# Side-chain chemistry of a minibinder against RelE

A surface that mixes nonpolar patches with lysine and arginine asks two things of a binder: to cover the hydrocarbon closely, and to leave the neighboring charges either paired or in water. The site examined here, on the addiction module toxin RelE from Candidatus Saccharibacteria, poses this problem across helical and loop residues. Every structure and binding outcome below is a computational prediction, not a laboratory measurement.

Target sequence: MSTGGRYLVQFDPYTKNHFIKSITKRYSSRQWQATRKSLEFVLEHIDQHILTDKARTIHASDVGRIVKLYFKIAGTKDSARGSGNRAIVFLDDTLHIARVLLVYSKKEICQPNETVKWQKVINEQFPEIMKKFPGR

Starting binder, 78 residues: QEEDEEEDEEEDEEEGELRLELFEKAMKIYKKKKKKYKKAGDQKALEKLYQLFAEAAWLLLAGAPPKKLREMLKKMQQ

In silico complex, binder last:
């Protein structure tokens, strides 16, 4: 109880193979390591930060949440508009695991249909997670 | 969120680098104090340290002005 409900953060193999690999080609190891560490710490303590304008709960159920997180790559001159980086995270509230499902930029998912496209990916790649939210 | 976008667009490479440097200093303080508080068994101080570093991490991700990270460093050093 007094541990504050901290989450164990895990990056899913899918996002490692399809998005993070691309990030490590575009940015220095120093930039990405600081960004990844920051994502891990923010997500580990997500309930202290969920009410900010950079984190949005997309789905909620009695067992968990799908959260969208907005962020910049550390140490870059990229504007928030130019970078457009997002993370889609499943919070397992029973096991206190934060599973990062997608890490992408808006440029990698064509606008204006960003929301439709990442939801399709989530439904296709993580159906067992999506069964945990209303309409199952 | 025109104001947020204008602040981001006013950034240059030097400001982003300064944020990264300040965060790296925060990480050094975090590691040092984490070890100190764990050795002392001071769980209350340890939890406060976690909260402060999580806020520093959030400021880095959000692209906050370096001034805010400097303020967090001061809090962490106390």

The binder presents an acidic N-terminal loop and two helices. Helix 1 runs past the target's R30, A34 and K37, while helix 2 lies against its S38, F41, V42 and H45. Each mutant is built on, and compared with, the best design so far.

## 1. A54L and A57G

These substitutions in helix 2 are together disfavored by the calculation. The binder's A54 rests on target H45, and leucine extends this contact to F41, V42 and H49. At position 57, glycine removes the methyl group that sits against target S38. Crowding by leucine, lost packing or glycine's low helix propensity could each be responsible. The starting design is retained.

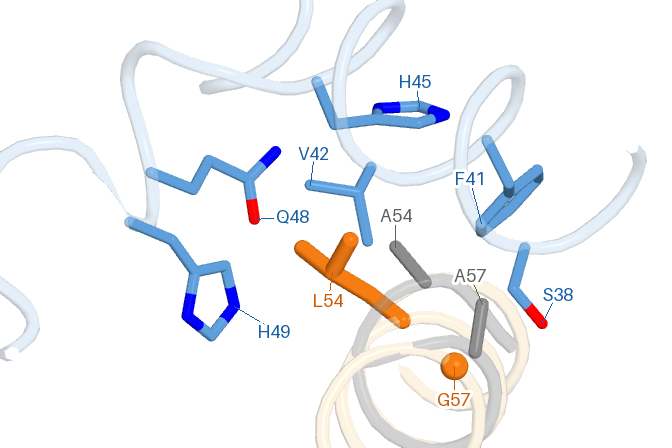
A54L and A57G near target S38, F41, V42 and H45, with old side chains gray, new ones orange and target residues blue. Throughout, dashed lines are the polar contacts of just the one model drawn; the text follows the consensus of the predictions, so the two can differ.

## 2. L20M

The L20M mutant is predicted to bind more weakly. In helix 1, leucine lies against target R30 and G75, and methionine reaches Q31 and A74 as well. The wider reach brings no benefit, perhaps because compact leucine fits this spot better than a longer chain. Leucine stays.

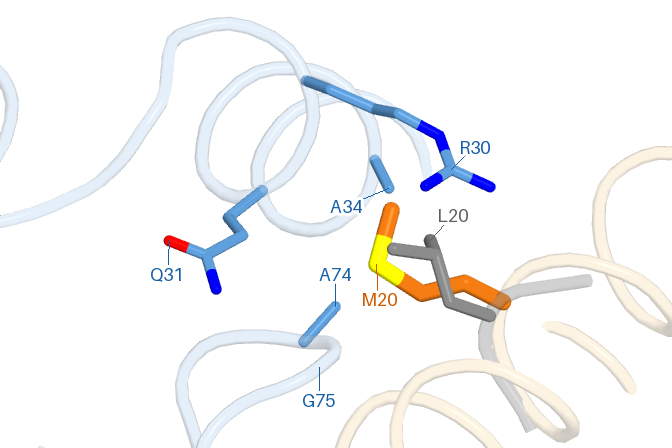
L20M with target R30, Q31, A34, A74 and G75.

## 3. D8N

D8N, in the binder's loop, is predicted to be harmless. Aspartate touches target A80, whereas the neutral amide finds no lasting partner, so neither the charge nor the contact appears important. With no gain, the substitution is not kept.

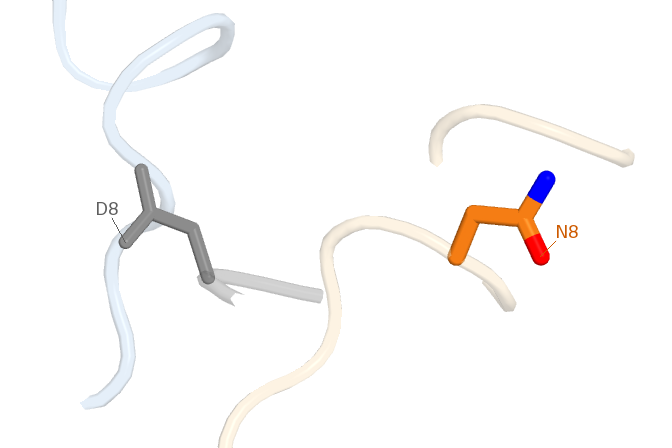
D8N, with the old binder laid onto the new pose and no target residue close enough to draw.

## 4. L20F

The calculation strongly disfavors L20F. The ring adds target Q31, A34 and A74 to leucine's partners, while the binder's E13 loses contact with target K77. Together with the methionine result, this suggests limited room between the target's helix and loop, where a rigid ring is especially awkward. The starting design remains in place.

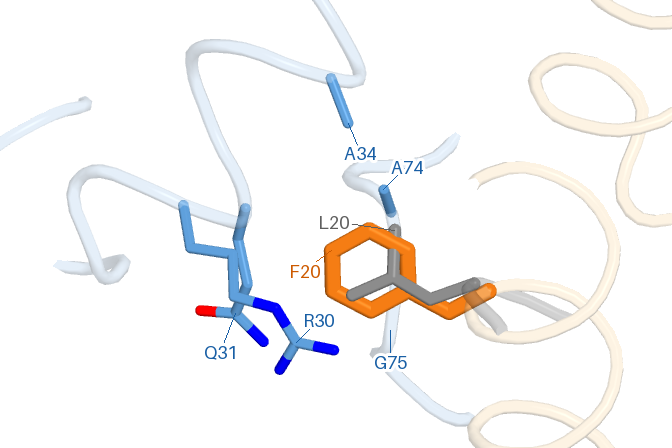
L20F among target R30, Q31, A34, A74 and G75.

## 5. Y50S

With Y50S, the binder is predicted to bind more tightly. The helix 2 tyrosine leans on target R6, whereas serine forms a hydrogen bond with target H45. Elsewhere, the binder's L20 gains contact with target A74, and its D8 with R81. A small hydroxyl side chain plausibly suits this polar edge and lets the binder settle differently. This mutant becomes the best design so far.

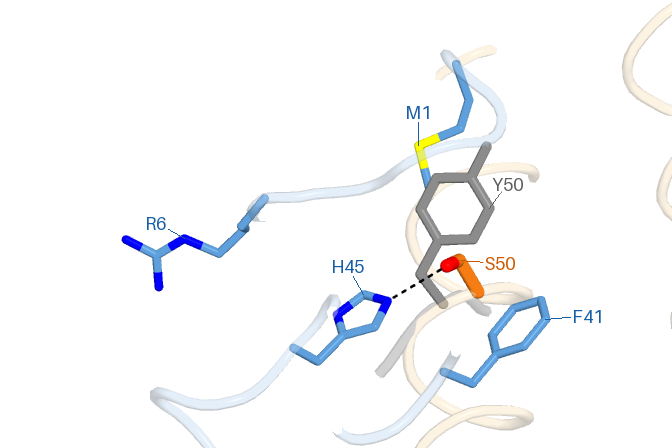
Y50S beside target R6, F41 and H45.

## 6. Q51T

Q51T leaves predicted binding about the same. The helix 2 glutamine only grazes target H45 and Q48, and threonine does likewise, also brushing R6. Either polar residue seems adequate at the rim, and the Y50S design carries on unaltered.

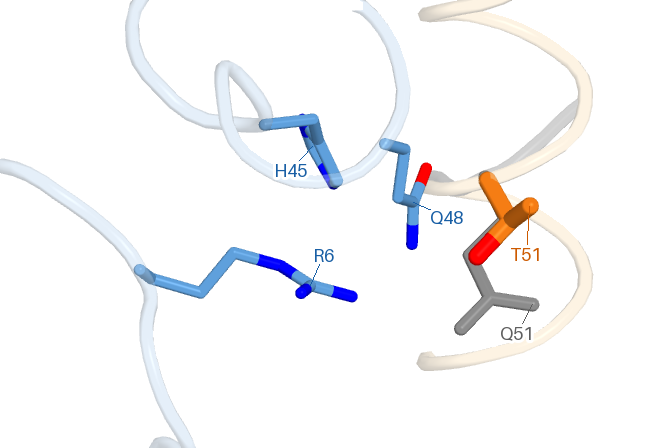
Q51T near target R6, H45 and Q48.

## 7. E11V

The calculation is indifferent to E11V. Valine preserves this loop residue's contact with target K77 but cannot form its salt bridge with K72. That ion pair may be worth little because water competes for both charges. Glutamate is retained.

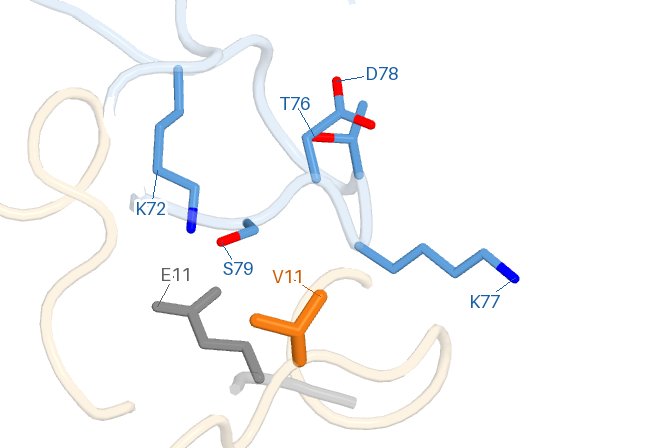
E11V beside target K72, K77 and neighboring loop residues.

## 8. L61D

L61D is predicted to be very harmful. The helix 2 leucine nestles among target S38, L39, V42 and F71, and its backbone hydrogen-bonds to that of K72. Aspartate trades this packing for a salt bridge with target K54 and hydrogen bonds to K54 and K72. These apparently cannot repay the cost of removing hydrocarbon from a largely nonpolar pocket and bringing in a charge. The mutant is discarded.

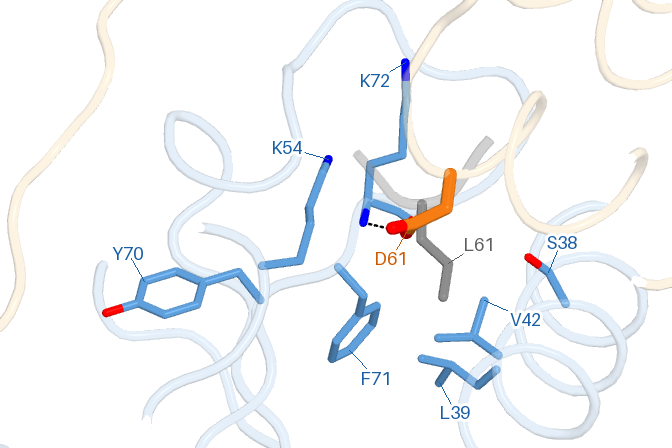
L61D with target L39, V42, K54, F71 and K72.

## 9. D4E

Lengthening an acidic loop residue through D4E has no clear predicted effect. Aspartate only skims target R81, and glutamate makes no persistent contact. The position appears peripheral, and the change is not adopted.

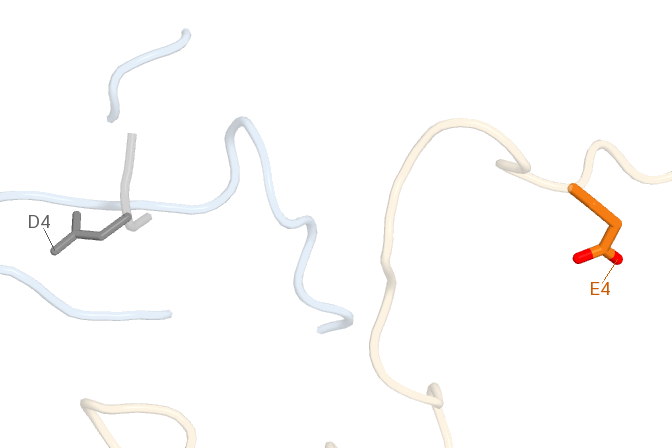
D4E, with the old binder superposed on the new pose and no target residue near enough to show.

## 10. W58T

W58T is predicted to be harmless. The helix 2 tryptophan covers target V42, H49, T52 and K54, while threonine merely grazes V42. The contacts do not explain why so large a loss is tolerated, a reminder that a broad footprint need not be essential. Tryptophan remains, since threonine offers no advantage.

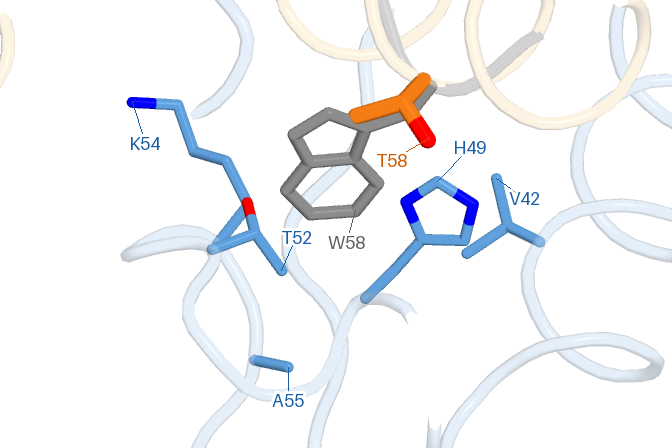
W58T near target V42, H49, T52 and K54.

## 11. Q43E

The Q43E mutant is neither favored nor disfavored. Neither side chain at this helix 2 position engages the target steadily, so the added charge probably stays in water. A hydrogen bond appears between binder D8 and target S79 without evident benefit, and the mutant is set aside.

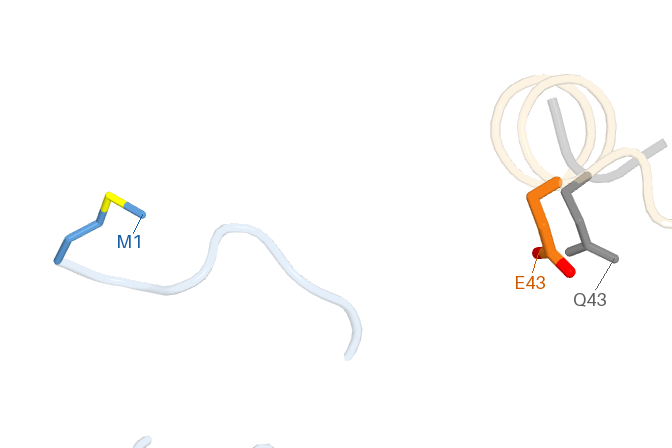
Q43E with target M1.

## 12. E6L and L60D

Combining E6L with L60D is predicted to weaken binding. In the binder's loop, leucine loses the packing and backbone hydrogen bond that E6 makes with target R81. In helix 2, aspartate gives up L60's contacts with target A34 and A74 and hydrogen-bonds to S38. A carboxylate is a poor match for two alanine methyl groups, which offers a plausible explanation, but neither substitution is tested alone. Both are dropped.

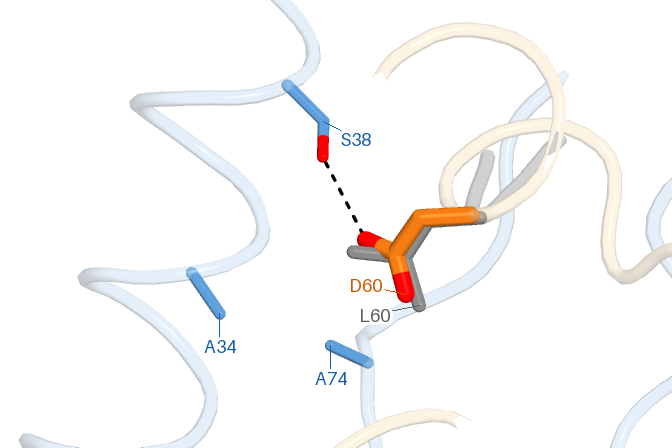
L60D with target A34, S38 and A74.

## 13. E3S and E21D

E3S and E21D together make little difference to the prediction. Serine in the loop lightly touches target R56, Y70 and R81, where glutamate has no regular partner. In helix 1, aspartate turns a glancing contact with target R30 into a salt bridge. That arginine already pairs with the binder's E17 and E24 in the starting design, so another acid may add little. Neither change is kept.

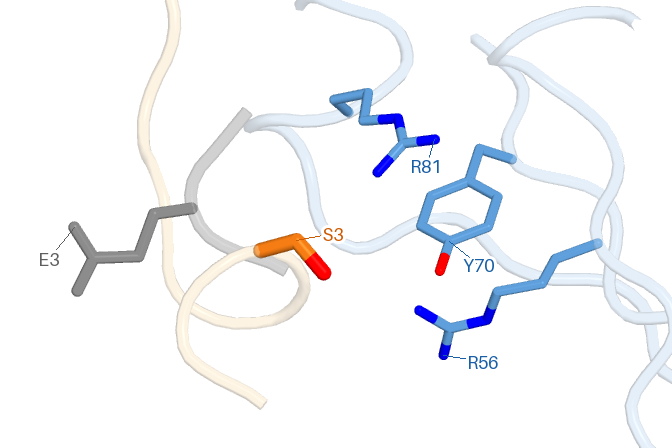
E3S near target R56, Y70 and R81.

## 14. E47R

The charge reversal E47R is predicted to be harmless. This helix 2 glutamate pairs with target R6 in the starting design, but has no stable contact in the Y50S background, and arginine finds none either. Charge therefore seems to matter little here, and E47 stays.

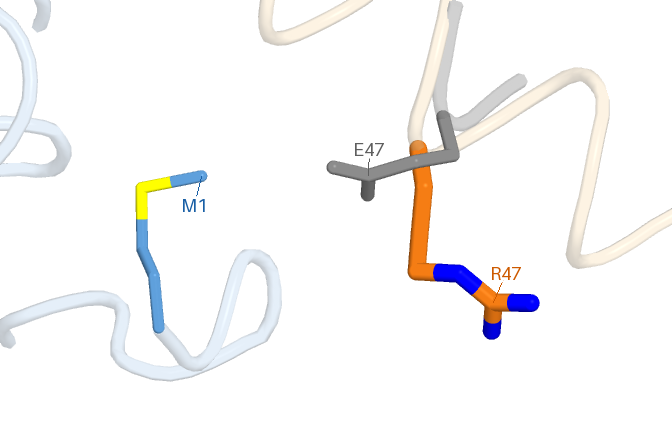
E47R with target M1.

## 15. L61F

L61F is predicted to bind about as tightly as the best design so far. Phenylalanine keeps leucine's contacts with target V42 and F71 and adds K54, but loses S38, L39 and the backbone bond to K72. The binder's S50 also releases target H45. Unlike aspartate, the ring preserves nonpolar cover, which may explain why it is tolerated. It is not carried forward.

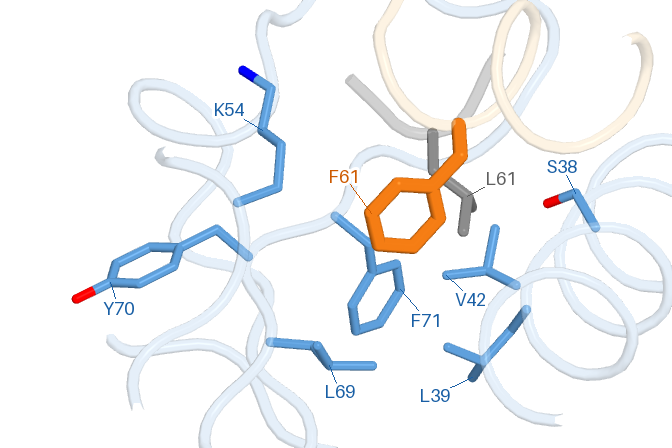
L61F among target L39, V42, K54 and F71.

## 16. E5I and E9T

Predicted binding is essentially unchanged by E5I with E9T. These loop glutamates only brush target R81 and S79, respectively. Isoleucine makes no lasting contact, and threonine just reaches target A80. Neither acid appears to be an anchor, and the pair of substitutions is not adopted.

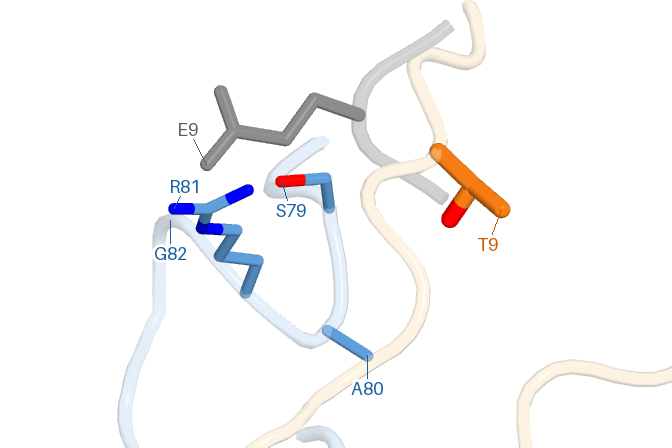
E9T near target S79, A80 and R81.

## 17. E7A and L61I

The calculation favors E7A with L61I. Alanine removes a faint loop contact with target R81. Isoleucine keeps leucine's packing against target L39 and F71 and the backbone bond to K72, while exchanging S38 and V42 for T35. Branching nearer the backbone may fit the pocket better, although a contribution from E7A cannot be excluded. Both substitutions join Y50S in the best design so far.

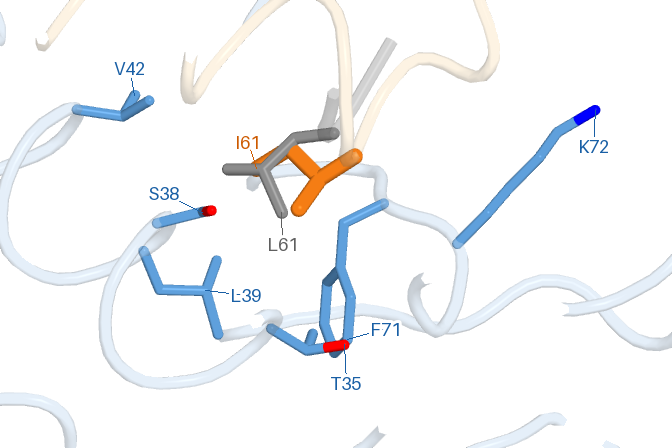
L61I among target T35, L39, F71 and K72.

## 18. F53Q

F53Q is predicted to be helpful. Glutamine in helix 2 lies against target F41, as phenylalanine does, and the binder's M27 and A57 now reach that ring too. The slimmer, more flexible side chain may give its neighbors room to close around F41. The substitution is kept.

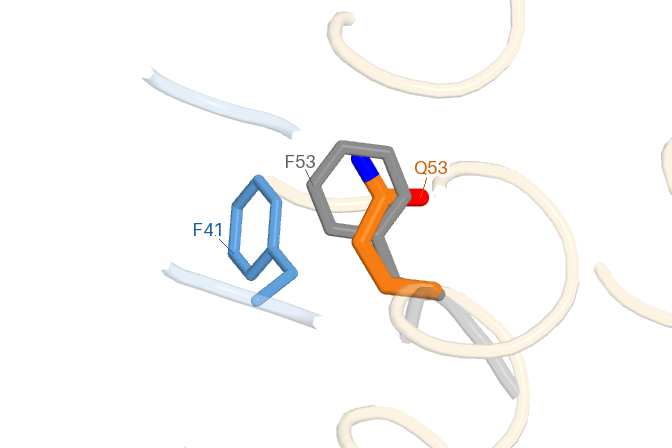
F53Q against target F41.

## What the target asks of a binder

The best design overall carries E7A, Y50S, F53Q and L61I. It is predicted to bind much more tightly than the starting design, and its interface is modelled with confidence.

Final binder: QEEDEEADEEEDEEEGELRLELFEKAMKIYKKKKKKYKKAGDQKALEKLSQLQAEAAWLLIAGAPPKKLREMLKKMQQ

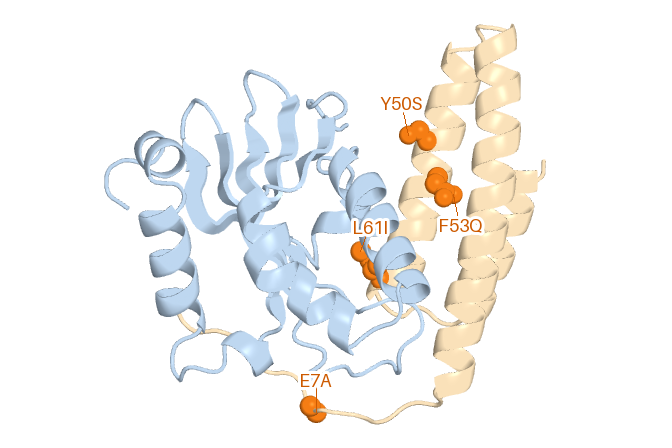
The final complex, with the target pale blue, the binder pale orange and side chains that differ from the start as orange spheres.

The predictions favor well-fitted nonpolar side chains at the main anchors. Binder position 61 needs a hydrophobic residue against target F71, and isoleucine, introduced alongside E7A, appears in the best design. At position 20, against target R30, A74 and G75, leucine is preferred to methionine and especially to phenylalanine. L60, covering target A34 and A74, and the small A54 and A57 are sensible to retain, although the evidence comes only from paired substitutions.

Target F41 is surrounded by the binder's F23, M27, Y30, Q53, A54 and A57, and the calculation prefers glutamine to an aromatic ring at position 53. It likewise prefers serine to tyrosine at position 50, where the final model shows hydrogen bonds to target R6 and H45. The binder's E17 and E24 pair with target R30, but their importance is untested.

The loop substitutions tried apart from helix changes, and those at binder positions 43, 47, 51 and 58, have little predicted effect. The main things to avoid are extra bulk at position 20 and a carboxylate in place of nonpolar packing at position 61, and possibly at 60, even when it gains hydrogen bonds or a salt bridge.